Minibinder design against a bacterial thioredoxin family protein

The starting design was an 83-residue minibinder that rested its third and fourth helices against a bacterial thioredoxin family protein. All structures and outcomes here were computed, and none was measured in an experiment.

Target sequence: MDNKLKISTLEELEIILSSQKAVLLYFSTTSCNVGEALEPKIIALINSSFPKISFYSIDINFSPDIAAKFSAFVEPTILVFFEGKETIRKSRNISVFELQETIQRLYNLIFE

Starting design: MSEEEIARIEEEAVDILVRRLGFSEREARRAFADAREATGDPRQFLEFLRALEREGLSPEKARRYVRALVRVYRRERRRARRR

This is the structural model for those sequences.
Amino acid sequence: MDNKLKISTLEELEIILSSQKAVLLYFSTTSCNVGEALEPKIIALINSSFPKISFYSIDINFSPDIAAKFSAFVEPTILVFFEGKETIRKSRNISVFELQETIQRLYNLIFE
Amino acid sequence: MSEEEIARIEEEAVDILVRRLGFSEREARRAFADAREATGDPRQFLEFLRALEREGLSPEKARRYVRALVRVYRRERRRARRR
Repeated sequence: MDNKLKISTLEELEIILSSQKAVLLYFSTTSCNVGEALEPKIIALINSSFPKISFYSIDINFSPDIAAKFSAFVEPTILVFFEGKETIRKSRNISVFELQETIQRLYNLIFE
Repeated sequence: MSEEEIARIEEEAVDILVRRLGFSEREARRAFADAREATGDPRQFLEFLRALEREGLSPEKARRYVRALVRVYRRERRRARRR
């Protein structure tokens, strides 16, 4: 498993948000069942269409302080930060297509 | 924000914490004070509590998130005092 994509402490997150221009946080819980999980689809989207966005996952049970600070206690929750500012928030029934369109507009403004 | 508005927000927050989540009144008022001091905007704490209610979390799980947020508020106060 690549643990470089997971963060667990508020201190780690604060450094990431202050030092990286574009960050996507994926809030969920560990799952024993492998269905058509949303997380791999989001990773693929970032890698293919938004390579300047850094992806990190957060387990809301392991890191309740992070979940509480950002009110991200519903799984899944996706938060996107540009220049340290939360700009996109999607929860529950997340459409990958709608997320992509929303990110694309802001991504173009920031990186073009 | 007026003191009258803050008092109304406090009473609603305390009501959720005590009656729905099982905190003592003392714990609830302390949590509100921590939120007010850390953020300067106690409405944010009330919206957090309302969000917990809307999501239908068990009282035990909701209390866990409230305690986590209080830890965050106290951490921010300690960091502000170091320099």

Binder residues Phe48, Ala51, Leu52 and Glu55 on helix 3, Leu57 in the next loop and Tyr65 on helix 4 gathered around Phe73 in a target loop. The rest of helix 4 ran across the target's helical stretch from Pro64 to Lys69 and reached target Leu10, Glu11 and Glu14. Each variant was made from, and compared with, the current lead, initially this design.

F48H+R75Q changed Phe48, which lay against target Ala68 and Phe73, and Arg75, which touched target Leu10 and formed salt bridges with Glu11 and Glu14. In the models, the pair appeared to compromise binding severely. His48 hydrogen-bonded to the backbone of target Lys69, Gln75 only grazed target Asp65, and binder Tyr65 left target Pro64. One new hydrogen bond probably could not replace both aromatic packing and charge pairing.

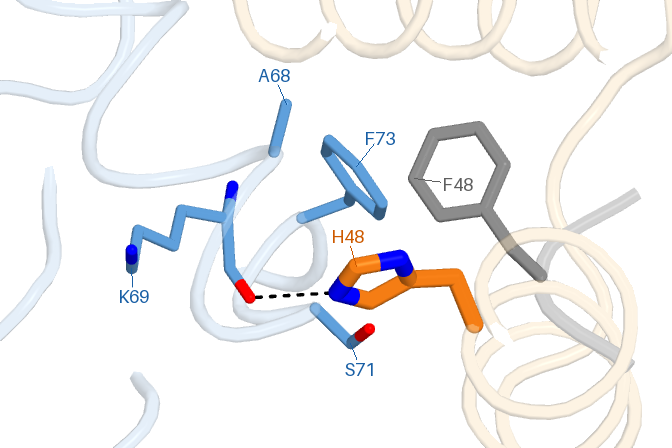
F48H is shown with the old side chain gray, the new one orange, and target Ala68, Lys69, Ser71 and Phe73 blue. These views use one predicted model apiece and draw its polar contacts as dashes; the description keeps to bonds found in a majority of the models.

L52A+V72W replaced Leu52, a neighbor of target Phe73, and Val72, which sat among target Leu10, Asp65 and Lys69. Relative to the current lead, it greatly weakened the predicted association. No reliable bound arrangement emerged. Alanine may have left a gap, or tryptophan may have crowded a site suited to valine.

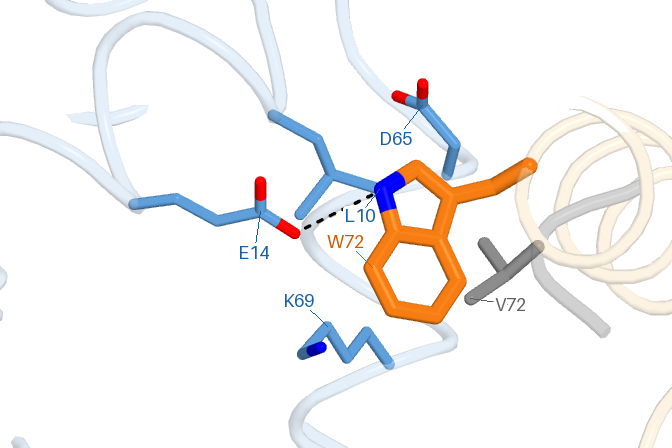
V72W is shown with target Leu10, Glu14, Asp65 and Lys69.

E55L+R71V altered Glu55, which touched target Phe73 and Val74 and paired with Arg92, and Arg71, which paired with target Asp65. The variant was expected to lose much of its affinity. Its placement was uncertain, plausibly because neither hydrophobic replacement could form a salt bridge.

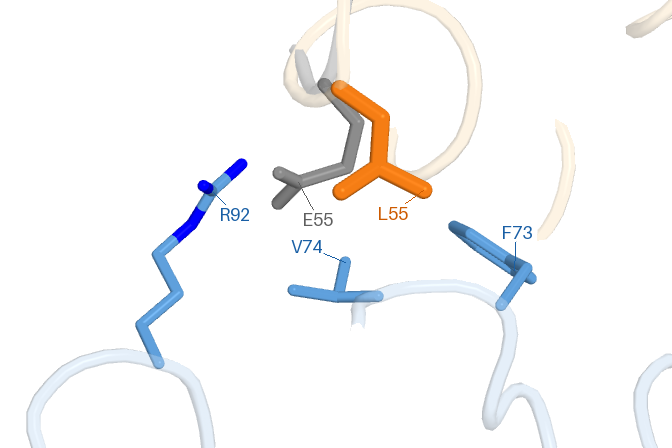
E55L is overlaid on the earlier pose, beside target Phe73, Val74 and Arg92.

A51E+Y65D put acids in place of Ala51, next to target Phe73, and Tyr65, which covered target Pro64, Ala67 and Phe73. Following these changes, the modelled complex showed impaired binding. The binder sat differently: Glu51 met target Arg89, Lys90 and the backbone of Ser91, while binder Asp65 paired with target Arg92. The acids likely suited this basic stretch better than the original nonpolar patch.

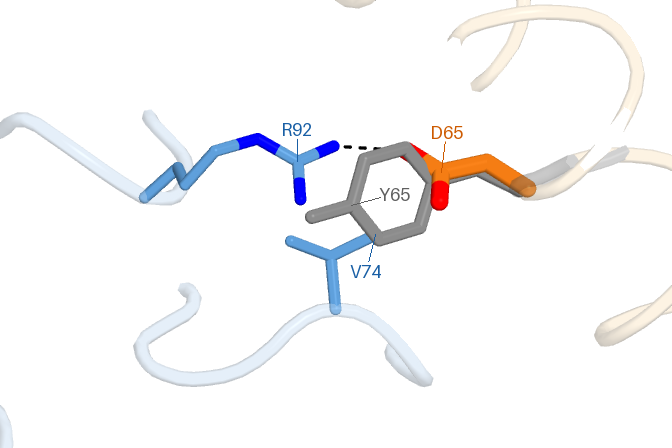
Y65D is shown near target Val74 and Arg92, with the old binder overlaid on the variant's pose.

A51W+V72I enlarged Ala51, beside target Phe73, and Val72, between target Leu10, Asp65 and Lys69. Predicted binding suffered badly. The binder could not be placed with confidence, so crowding at either position was only a possible explanation.

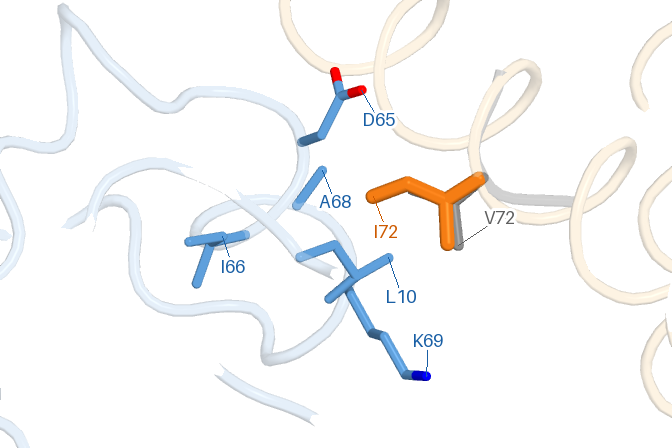
V72I is overlaid on the earlier pose, among target Leu10, Asp65, Ile66, Ala68 and Lys69.

F48V+E55Q changed Phe48, on target Ala68 and Phe73, and Glu55, which reached target Phe73, Val74 and Arg92. The computed association was far weaker than the current lead's. Val48 hardly reached target Phe73, and binder Val72 lost target Leu10. Gln55 kept target Val74 but held Arg92 by a hydrogen bond instead of a salt bridge. Lost bulk and lost charge may both have mattered.

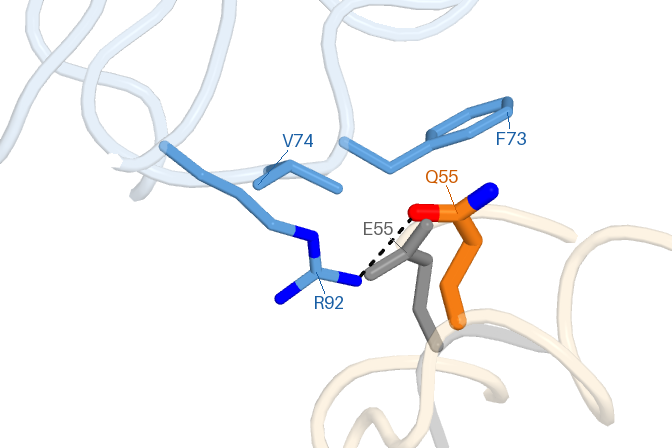
E55Q is shown with target Phe73, Val74 and Arg92.

R75I+R79N exchanged two arginines late in helix 4: Arg75, which contacted target Leu10, Glu11 and Glu14, and Arg79, also paired with Glu14. The variant was predicted to lose affinity. Neither new residue kept a consistent contact, suggesting that this acidic patch called for long, positive side chains.

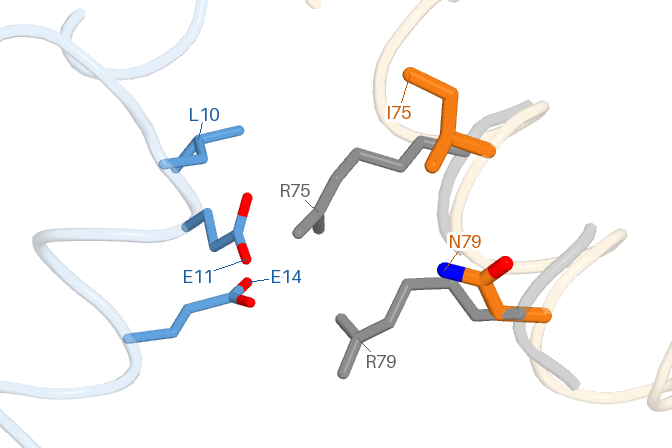
R75I+R79N is shown with target Leu10, Glu11 and Glu14.

R64L+A68G changed Arg64, hydrogen-bonded to the backbone of target Asn61, and binder Ala68, set against target Pro64 and Asp65. The resulting complex showed poorer computed binding. Leu64 leaned on target Pro64, but Gly68 only brushed the surface. Binder Arg71 also lost target Asp65, and binder Val72 lost target Leu10. Glycine, flexible and lacking alanine's methyl group, may have loosened the seating of helix 4.

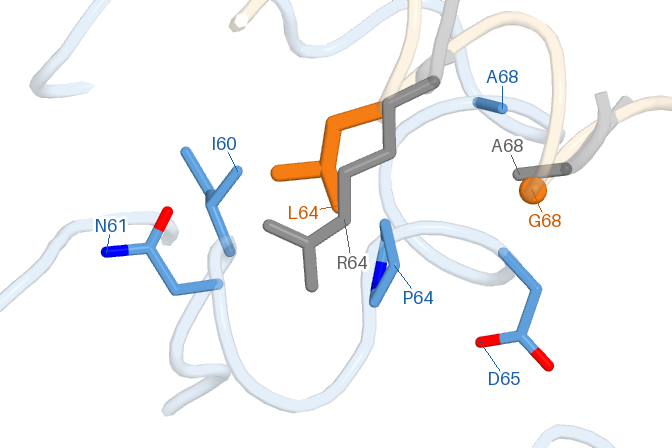
R64L+A68G is shown with target Ile60, Asn61, Pro64, Asp65 and Ala68.

L69E+R75N replaced Leu69, resting on target Ala68, and Arg75, the partner of target Leu10, Glu11 and Glu14. The calculations pointed to heavily compromised binding and gave no dependable pose. Asparagine could not supply arginine's salt bridges, and an acid may have been ill suited to the target's nonpolar Ala68.

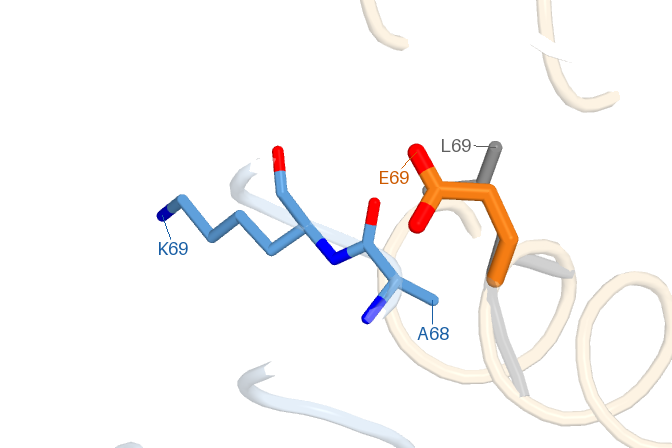
L69E is overlaid on the earlier pose, beside target Ala68 and Lys69.

L69W+R75Y put aromatic rings at the same positions, facing target Ala68 and the patch of Leu10, Glu11 and Glu14. Against the current lead, this sharply weakened the modelled association. Trp69 made only marginal contact with target Ala68, while Tyr75 kept target Leu10 alone. Added bulk apparently did not make up for the missing salt bridges.

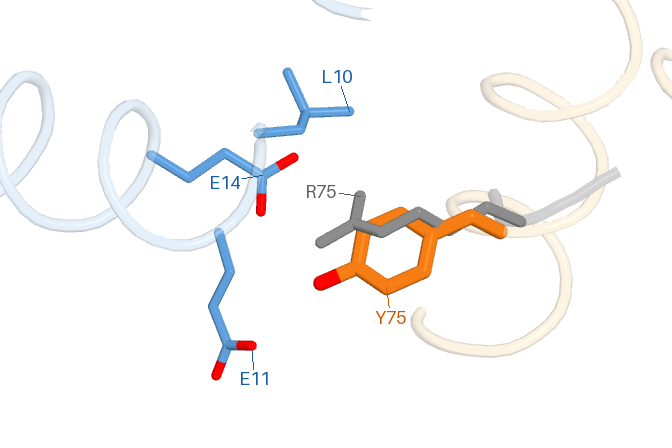
R75Y is shown with target Leu10, Glu11 and Glu14.

L69M+V72A changed Leu69, on target Ala68, and Val72, among target Leu10, Asp65 and Lys69. A large loss of affinity was predicted. With no trustworthy pose, the cause stayed open, though alanine may have underfilled valine's site.

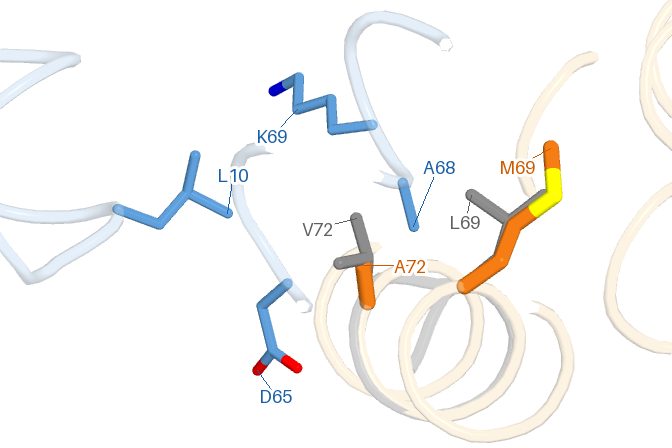
L69M+V72A is overlaid on the earlier pose, with target Leu10, Asp65, Ala68 and Lys69.

L52M+Y65F changed Leu52, against target Phe73, and Tyr65, over target Pro64, Ala67 and Phe73. Following these changes, the complex showed improved predicted binding, and the variant became the current lead. Met52 stayed on target Phe73, while Phe65 touched target Pro64, Phe73 and now Ile60. A flexible methionine and a ring without its hydroxyl may have fitted this nonpolar patch more closely, but neither change was tried alone.

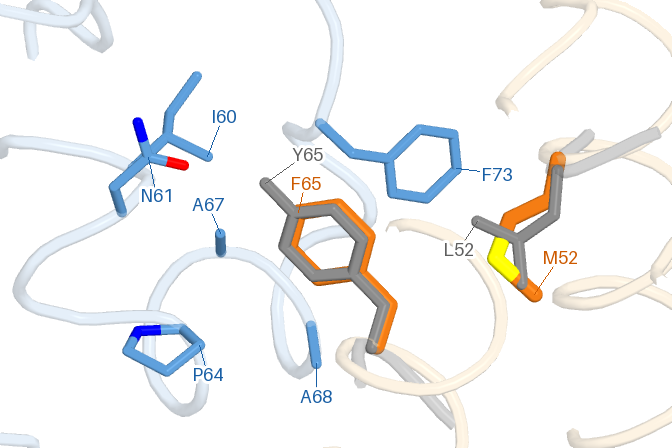
L52M+Y65F is shown with target Ile60, Pro64, Ala67 and Phe73.

R64I+L69R, made on that new lead, replaced Arg64, bonded to the backbone of target Asn61, and Leu69, on target Ala68. In the models it appeared to boost binding, and it became the current lead, retaining L52M+Y65F. Ile64 only skimmed target Pro64, whereas Arg69 lay along both target Ala68 and Lys69. Arginine's long carbon stem may have widened the packing, though the credit could not be divided. The hydrogen bond from position 64 seemed dispensable.

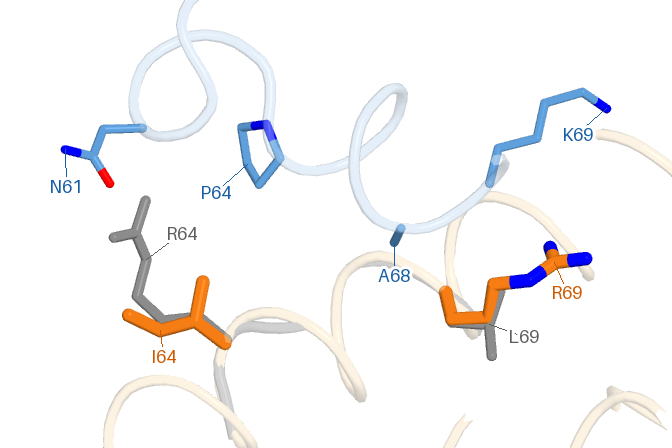
R64I+L69R is shown with target Asn61, Pro64, Ala68 and Lys69.

F48Q+A51Q changed Phe48, on target Ala68 and Phe73, and Ala51, by now only lightly touching that ring. Relative to the current lead, it weakened the predicted association. Both glutamines contacted target Phe73, and Gln48 hydrogen-bonded to target Ser71 and the backbone of target Ala68. These contacts did not explain the decline, although the cost of burying polar amides might.

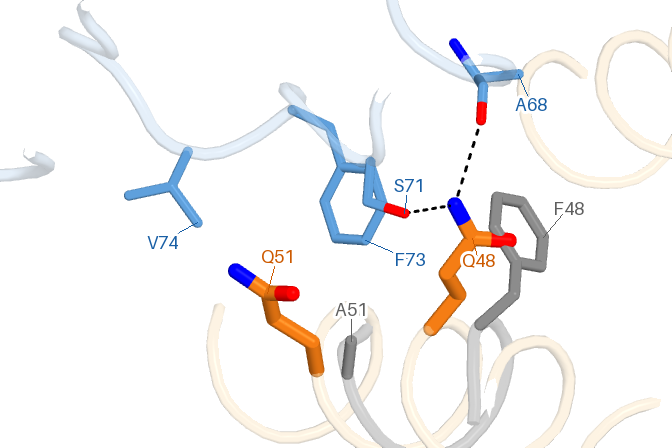
F48Q+A51Q is shown with target Ala68, Ser71, Phe73 and Val74.

E55Y+A68M replaced Glu55, which touched target Val74 and held Arg92 by a salt bridge and a backbone hydrogen bond, and binder Ala68, against target Pro64 and Asp65. The variant was expected to have far lower affinity. It found no convincing position on the target. Tyrosine removed the negative charge, and methionine may have been too long for so close an approach.

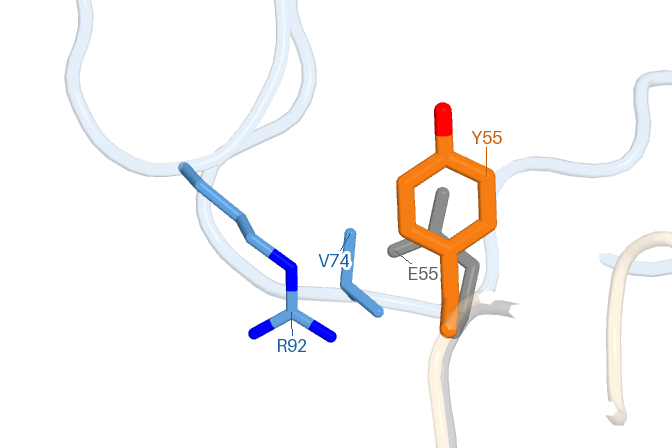
E55Y is overlaid on the earlier pose, beside target Val74 and Arg92.

A68G+V72A shortened binder Ala68, on target Pro64 and Asp65, and binder Val72, a turn away among target Leu10, Asp65 and Lys69. Afterward, the complex showed severely impaired computed binding, and its geometry was uncertain. Trimming both side chains probably removed too much packing from the middle of helix 4.

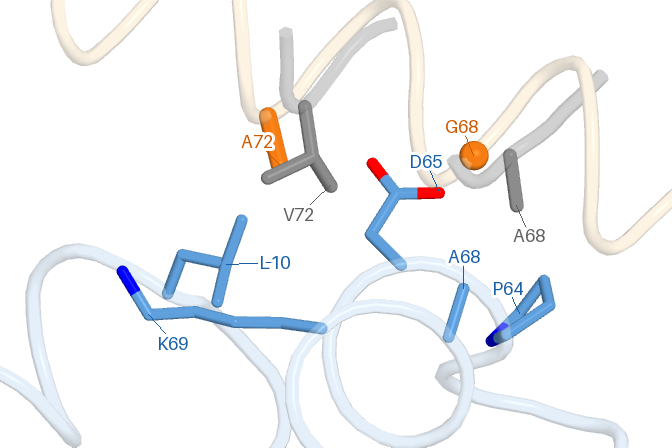
A68G+V72A is shown with target Leu10, Pro64, Asp65, Ala68 and Lys69.

The best design overall carried L52M+R64I+Y65F+L69R. It ranked above the start and had a confidently predicted interface.

Final design: MSEEEIARIEEEAVDILVRRLGFSEREARRAFADAREATGDPRQFLEFLRAMEREGLSPEKARIFVRARVRVYRRERRRARRR

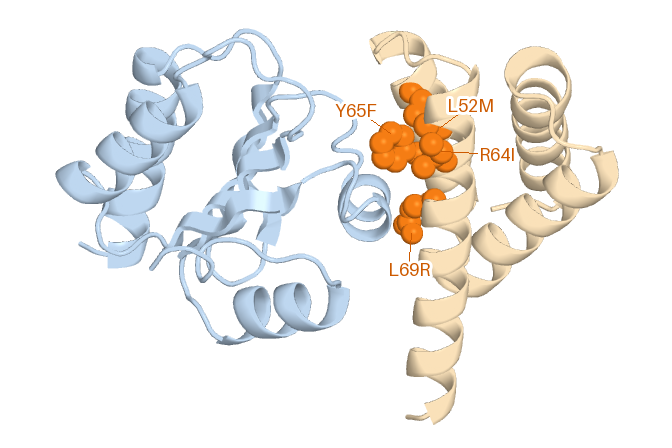
The whole final complex is shown with the target pale blue, the binder pale orange, and side chains differing from the start as orange spheres.

The predictions favored a hydrophobic cluster around target Phe73, made of binder Phe48, Met52, Leu57 and Phe65, with Phe65 also covering target Ile60, Pro64 and Ala67. Along helix 4 they favored compact nonpolar side chains, alanine at 68 and valine at 72, together with a long arginine at 69, while position 64 needed little contact. Around this core they favored matched charges: binder Glu55 with target Arg92, binder Arg71 with target Asp65, binder Glu76 with target Lys69, and binder Arg75 and Arg79 with the target's Glu11 and Glu14 patch.

They argued against polar or charged residues in the hydrophobic cluster, enlarging binder Ala51, resizing binder positions 68 and 72, and removing the charges at 55, 71, 75 and 79. Because changes always came in pairs, and binder Leu57 and Glu76 were never varied, these preferences for individual positions remained inferences.